# A minibinder against large ribosomal subunit protein bL12c

The target, large ribosomal subunit protein bL12c: MSEKINQIVEELKTLTLLEASELVAAIEETFGVDASASTGGGVVMAVAPAAAEEVEEKTEFTVMLDEVPADKKIAVLKVVRTLTGLGLKEAKELVESTPKMVQEGLGKDAAEDAKKQIEDAGGKVSLT

The starting minibinder, 94 residues long: SMYLLRRSFRRALRKLRRRQPRFAYYADRFMEFQERYPEDFPSEEAYISAIFGDFVREETAGASEAEESFILQFAWNLFEELEEELRELEAALN

Structure prediction before any mutation:
């Protein structure tokens, strides 16, 4: 091995785990390769412009509780407490202060699941 | 004050028990729970949030969905009675 390669190996031995992670990221950036993607993503990457447009679709959703019928407040309260982990007082105030945000930053499937659960309990929900 | 808040709880529980006898069992259980519940909270609001949450958690452990719904209905009605008591107390202090 050349003397240069030996010196690089010796310096690599002194790296912490954090520094090694940062080095991998810098190598990926410098050389334009994704070391984790060498296994099978190549064809998908070749169509990246179309995938990027689909990735630009809204990926985070906010679940808004728009209205709760008076006779459904307890059923909706139960679901809201389960979804949010809020205490009884805070969940009651949320149900009574509609329209109100229930959750934010959810993926599409999680947001639709939360919406369905609240609607099944009798609340009116919108995703934004 | 914490004394006045706990008194308001007792008054709300007695009113709820009388007005809606279906809640008598849980009104009595809440009263016993409050007697052993800690009072060292940074505010009255923190106490209210904590005692309602802890009571419901203990009572619904292992409960059926119907039992859970009834316990939540009790807690909702107690909270409304408590709010009325606190409004009356505030008016009386003015």
């Amino acid at each position: 091995m050349s003397e240069k390669i030996n010196q690089i190996v010796e310096e690599l031995k002194t790296l912490t785990l954090l520094e090694a992670s940062e080095l991998v990221a810098a190598i990926e950036e410098t050389f334009g390769v994704d070391a984790s993607a060498s296994t099978g993503g190549g064809v998908v990457m070749a169509v990246a412009p179309a995938a990027a447009e689909e990735v630009e679709e809204k990926t985070e959703f906010t679940v808004m509780l728009d209205e709760v019928p008076a006779d459904k407040k307890i059923a909706v309260l139960k679901v809201v407490r389960t979804l949010t982990g809020l205490g009884l007082k805070e969940a009651k105030e949320l149900v009574e202060s509609t329209p109100k945000m229930v959750q934010e930053g959810l993926g599409k499937d999680a947001a639709e699941d939360a919406k369905k659960q609240i609607e099944d309990a009798g609340g009116k929900v919108s995703l934004t | 004050s914490m004394y006045l808040l706990r008194r308001s709880f007792r008054r709300a529980l007695r009113k709820l028990r009388r007005r809606q006898p279906r809640f008598a069992y849980y009104a009595d259980r809440f009263m016993e729970f409050q007697e052993r519940y800690p009072e060292d909270f940074p505010s009255e609001e923190a106490y209210i949030s904590a005692i309602f949450g802890d009571f419901v958690r203990e009572e619904t452990a292992g409960a059926s969905e119907a039992e859970e719904s009834f316990i939540l209905q009790f807690a909702w009605n107690l909270f409304e009675e408590l709010e009325e008591e606190l409004r009356e107390l505030e008016a009386a202090l003015n």

The target's site is helical, with hydrophobic Ile74, Leu77, Leu88 and Val95 set among basic Lys73, Lys78, Arg81, Lys89 and Lys92 and acidic Glu90 and Glu96. The binder meets it with helices 3 and 4. All structures and outcomes described here are computed predictions, and none comes from an experiment.

Each design carries one mutation in the binder and is compared with its parent, the best design up to that point.

## Polar contacts of helices 3 and 4

What does aspartate in place of Ser69 do?

It is predicted to improve binding, and this design becomes the parent. Serine, on helix 4, only grazes the target's Ile74 and Lys78, whereas aspartate forms a salt bridge with Lys78, a plausible source of the gain. Other changes may contribute: binder Leu72 now meets target Ile74, and binder Glu80 pairs with target Lys92, although binder Glu83 nears the like-charged target Glu93.

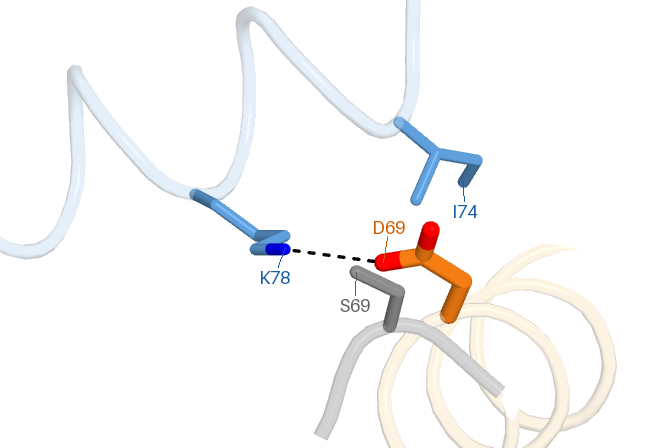
Aspartate (orange) in place of Ser69 (gray), with the target's Ile74 and Lys78 in blue. These views use one predicted model apiece and draw its polar contacts as dashes; the text goes by what most predictions agree on, which may be fewer bonds.

How does glutamine in place of Ser49 fare?

The mutation is predicted to be neutral, so serine stays. From helix 3, either side chain hydrogen-bonds to target Glu90, and the extra length seems to add little. Binder Glu45 also comes close to that acidic residue, without evident net cost.

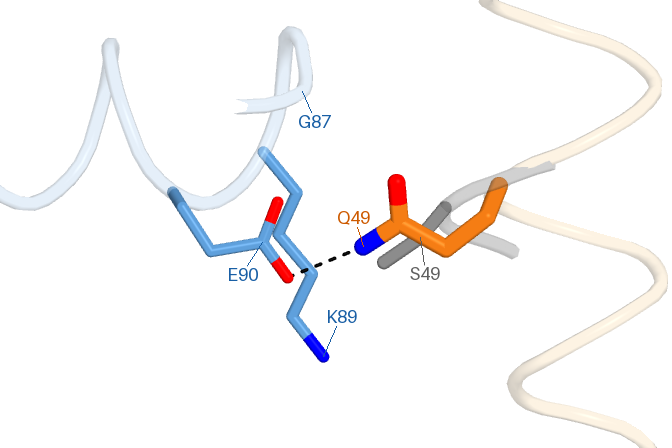
Glutamine in place of Ser49, beside target Gly87, Lys89 and Glu90.

What follows from glycine in place of Glu80?

This design underperforms in silico and is dropped. The helix 4 glutamate rests against target Lys92 and forms a salt bridge with it, while glycine keeps no lasting contact. Binder Glu83 picks up a bridge to Lys92, apparently without making up the loss. Glycine may also loosen the helix.

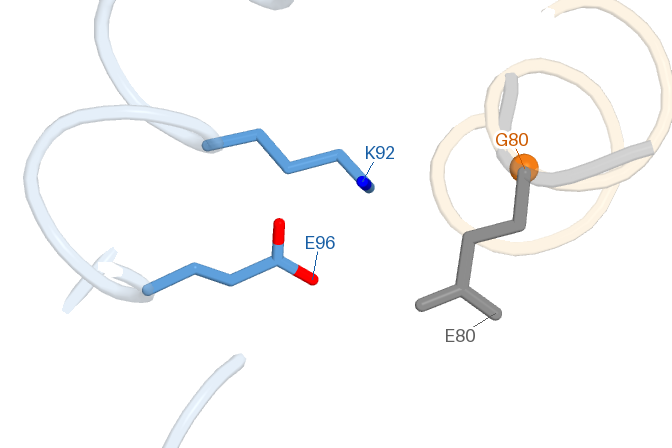
Glycine in place of Glu80, with target Lys92 and Glu96.

## Around the target's Lys78

Does aspartate in place of Glu65 matter?

It is expected neither to help nor to hurt, and the parent stands. Glu65, on helix 4, forms a salt bridge with target Lys78, which the shorter aspartate scarcely reaches. This bridge appears dispensable, perhaps because binder Asp69 already engages the same lysine.

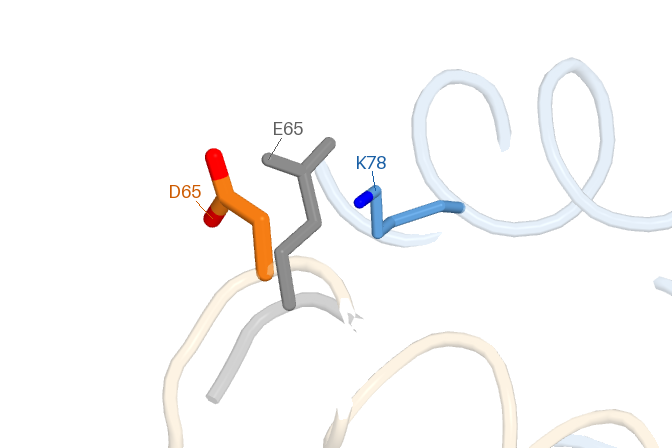
Aspartate in place of Glu65, near target Lys78.

And arginine in place of Glu65?

This is predicted to impair binding severely, so glutamate remains. The parent's bridge to target Lys78 gives way to a complex that cannot be modelled reliably. Since aspartate loses the bridge harmlessly, the likelier problem is a bulky positive group next to the lysine.

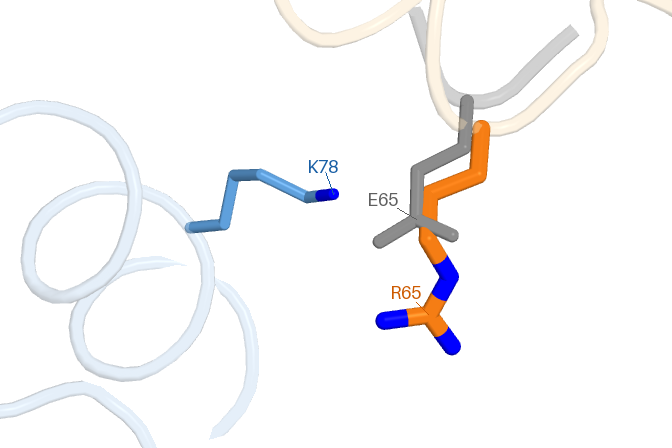
Arginine in place of Glu65, with target Lys78.

What is the effect of asparagine in place of Asp69?

The design matches its parent in silico, and aspartate is retained. The salt bridge to target Lys78 becomes a hydrogen bond. Taken with the serine comparison, this suggests that a good polar contact with the lysine matters more here than a full negative charge.

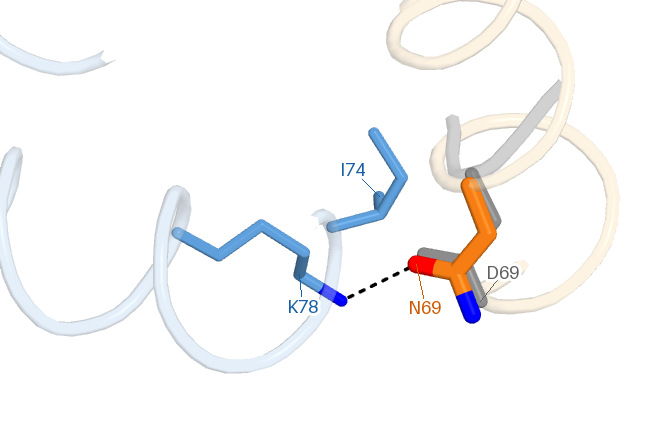
Asparagine in place of Asp69, beside target Ile74 and Lys78.

## The hydrophobic patches and their borders

How does methionine in place of Phe79 compare?

It is predicted to strengthen binding greatly and is carried forward. Phenylalanine, on helix 4, lies against target Lys89 and Lys92. Methionine keeps both and also reaches target Leu88, where binder Val56 takes over from binder Phe52 as a packing partner. A flexible, nonpolar chain probably fits between the leucine and the lysines' hydrocarbon stems better than a rigid ring does.

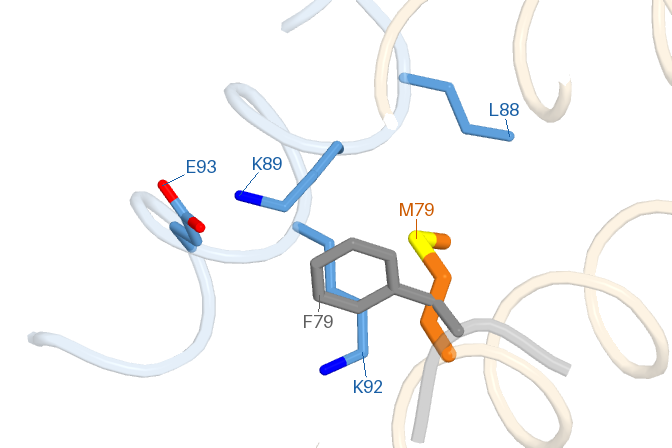
Methionine in place of Phe79, among target Leu88, Lys89, Lys92 and Glu93.

What about isoleucine in place of Glu83?

The mutation is expected to hurt and is not kept. It removes a helix 4 charge close to the like-charged target Glu93, and the isoleucine only brushes target Lys92. These contacts do not explain the loss, though glutamate's general attraction to a lysine-rich surface might.

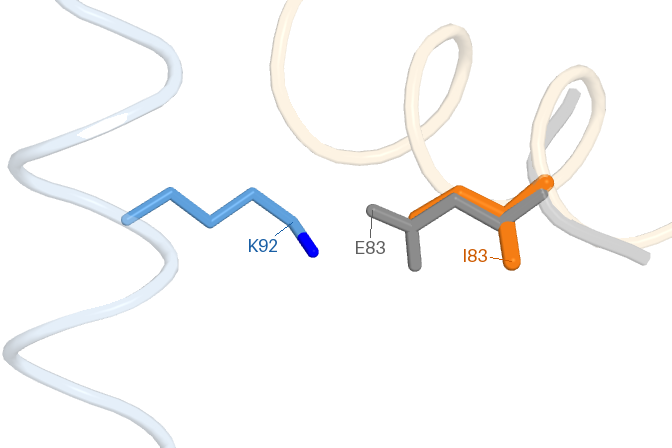
Isoleucine in place of Glu83, near target Lys92.

Does leucine in place of Gln73 change anything?

Predicted binding is about the same, and glutamine stays. Both side chains sit against target Ile74 from helix 4, so glutamine may already offer as much nonpolar surface as this contact can use.

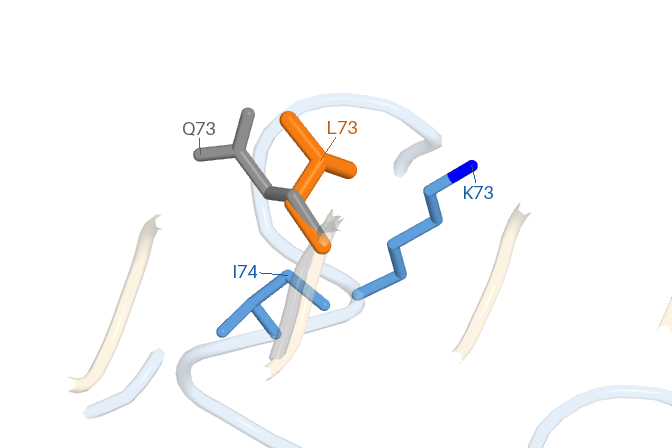
Leucine in place of binder Gln73, with target Lys73 and Ile74.

What comes of leucine in place of Val56?

It is predicted to be neutral, leaving the parent unchanged. Either residue touches target Leu88 from helix 3. Binder Phe52 regains its contact with Leu88, but binder Ile48, Ser49 and Leu72 lose theirs with target Lys89, Glu90 and Ile74, respectively. The larger side chain seems to rearrange the interface for no net benefit.

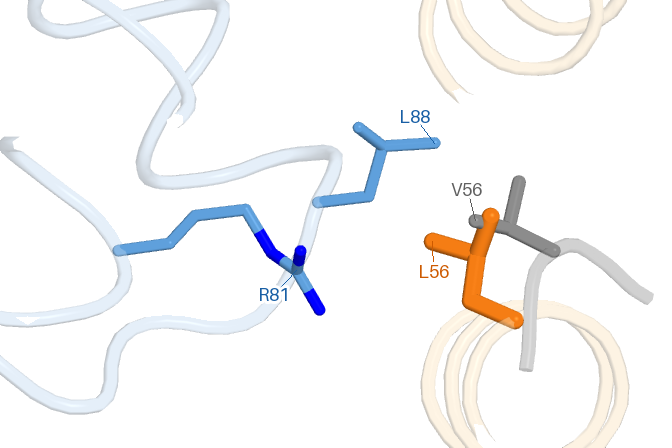
Leucine in place of Val56, beside target Arg81 and Leu88.

How does isoleucine in place of Ser49 perform?

It is predicted to weaken binding, so serine is kept. Isoleucine leans on target Lys89 but cannot hydrogen-bond to target Glu90. Serine and glutamine both make that bond and fare alike, which suggests it is worth more than the new packing.

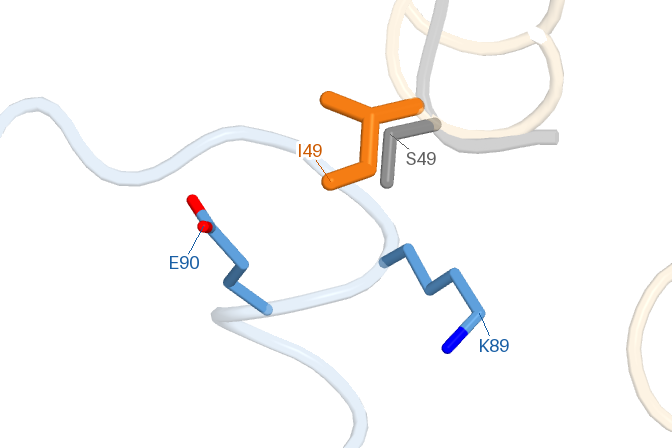
Isoleucine in place of Ser49, with target Lys89 and Glu90.

What happens with aspartate in place of Glu80?

This design outperforms the parent in silico and replaces it. In the parent carrying Met79, Glu80 touches target Lys92 but no longer forms a salt bridge with it. Aspartate restores the bridge, presumably because its shorter chain positions the carboxylate better. Both acids lie near target Glu96, so that possible repulsion persists.

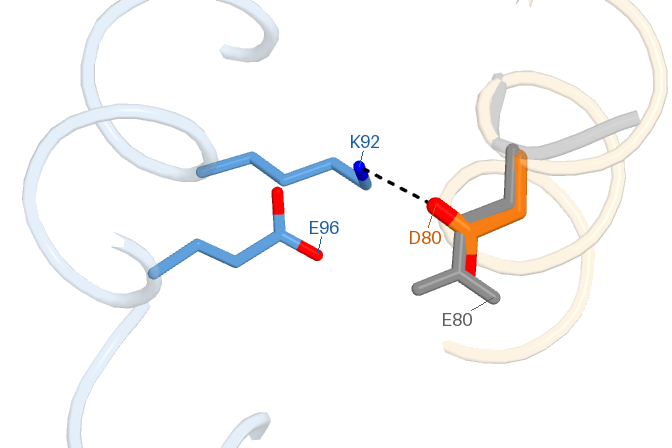
Aspartate in place of Glu80, near target Lys92 and Glu96.

## The packing face of helix 4

What does arginine in place of Met79 do?

It is predicted to be strongly deleterious and is discarded. Methionine nestles against target Leu88, Lys89 and Lys92, but with arginine the binder finds no dependable position. A positive charge between two lysines is a likely cause.

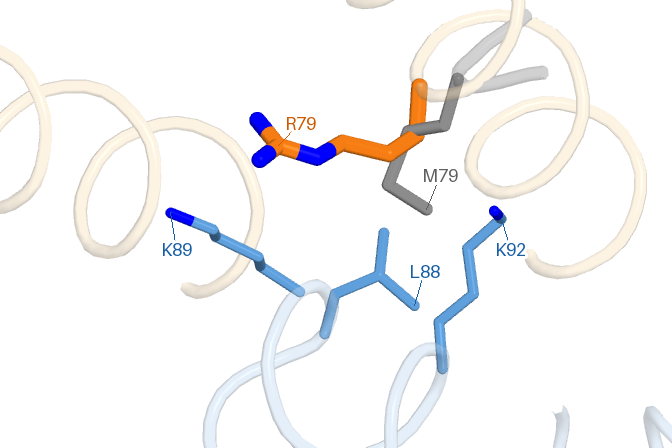
Arginine in place of Met79, with target Leu88, Lys89 and Lys92.

How does lysine in place of Leu72 turn out?

The design underperforms badly in silico, and leucine stays. Leu72 makes nonpolar contact with target Ile74 and Lys78, while the variant's placement is too uncertain to assign contacts. Lysine would probably bury a charge in this packing, right beside another positive charge.

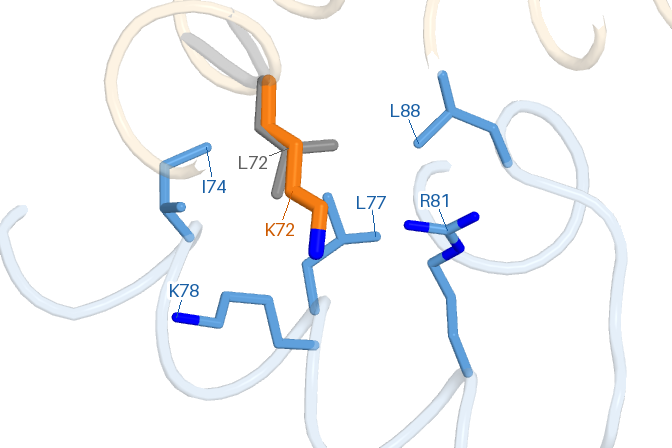
Lysine in place of Leu72, overlaid on the parent's pose, with target Ile74, Leu77, Lys78, Arg81 and Leu88.

What of glutamine in place of Met79?

It is predicted to impair binding, so methionine remains. Glutamine is similar in length and still touches target Lys89 and Lys92, but it loses target Leu88. Phenylalanine also misses Leu88, which supports the inference that nonpolar contact with this leucine underlies methionine's advantage.

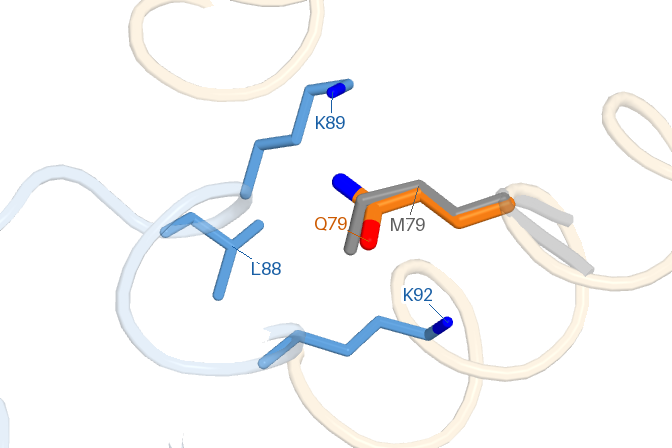
Glutamine in place of Met79, beside target Leu88, Lys89 and Lys92.

What results from lysine in place of Trp76?

The mutation is expected to hurt greatly and is rejected. Tryptophan spreads across target Lys73, Ile74, Leu77, Lys92, Val95 and Glu96, and with lysine no trustworthy arrangement emerges. A narrow, charged chain is presumably a poor substitute for a broad ring on a hydrophobic patch rimmed by lysines.

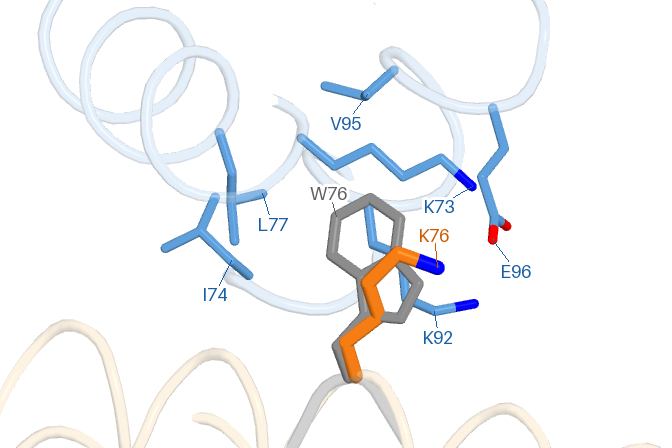
Lysine in place of Trp76, overlaid on the parent's pose, with target Lys73, Ile74, Leu77, Lys92, Val95 and Glu96.

How does aspartate in place of Gln73 fare?

It is predicted to weaken binding sharply, and glutamine is retained. The contact with target Ile74 disappears, and aspartate finds no stable partner. Since leucine is tolerated, this position seems to need a side chain able to lie against the isoleucine, a role that suits a short, charged group poorly.

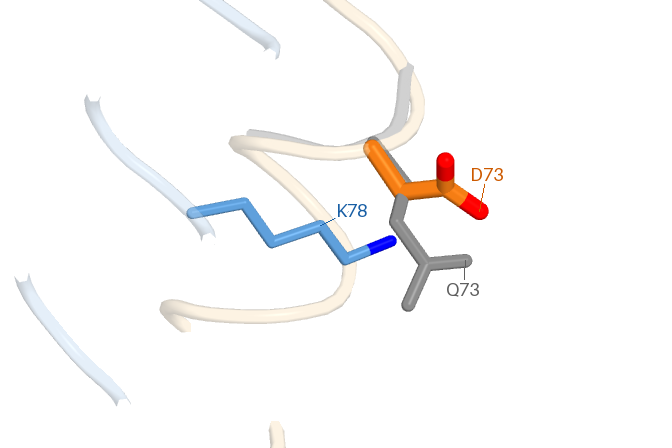
Aspartate in place of Gln73, with the parent binder overlaid on the new pose and target Lys78 shown.

## Helix 2 and the surroundings of the site

What is the effect of glutamate in place of Tyr25?

The mutation is predicted to be neutral and is not adopted. Neither residue holds a contact with the target from this helix 2 position. Elsewhere, binder Glu83 gains a salt bridge with target Lys92 but also approaches target Glu93, changes that may offset each other.

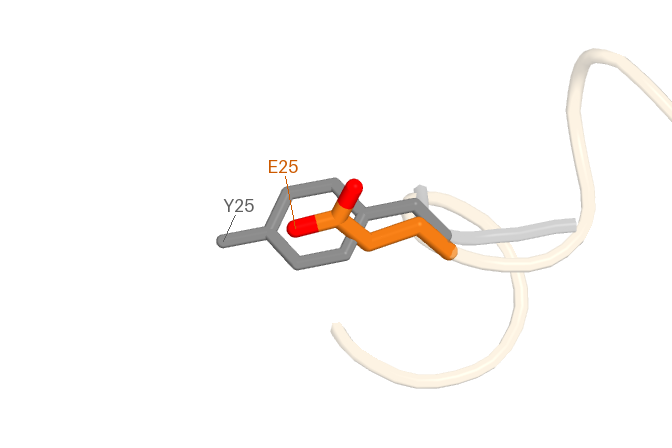
Glutamate in place of Tyr25, with no target residue near enough to draw.

## The whole interface

The best design has aspartate in place of Ser69, methionine in place of Phe79 and aspartate in place of Glu80. It far outperforms the starting design in silico, and its interface is modelled with confidence.

Its sequence: SMYLLRRSFRRALRKLRRRQPRFAYYADRFMEFQERYPEDFPSEEAYISAIFGDFVREETAGASEAEEDFILQFAWNLMDELEEELRELEAALN

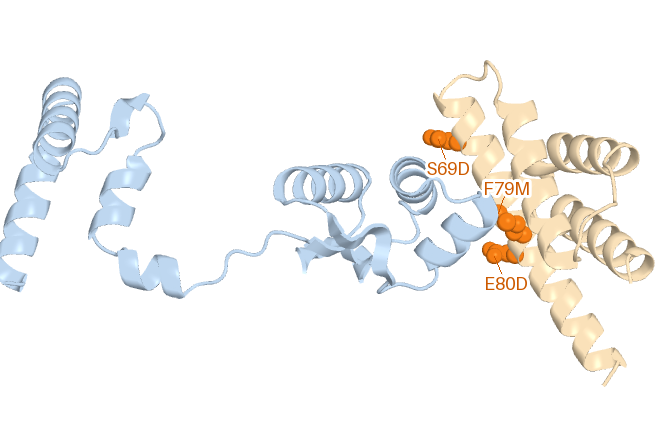
The final complex, with the target in pale blue, the binder in pale orange and the mutated side chains as orange spheres.

The predictions favor a nonpolar stripe along binder helix 4. Leu72 lies against target Ile74 and Lys78, the broad ring of Trp76 covers the patch around target Leu77 and Val95, and flexible Met79 reaches target Leu88. Alongside, binder position 73 accepts glutamine or leucine, and position 56 valine or leucine.

Around this stripe, they favor polar partners for the target's charges: aspartate or asparagine at binder position 69 for Lys78, aspartate at 80 for Lys92, and serine or glutamine at 49 for Glu90. Either acid serves at 65, and glutamate is preferred to isoleucine at 83.

The binder mutations predicted to cost most put a positive charge at 65, 72, 76 or 79, or aspartate at 73, so even this lysine-rich site does not welcome an acid everywhere. Glutamine at 79, glycine at 80 and isoleucine at 49 are also expected to hurt, though less severely.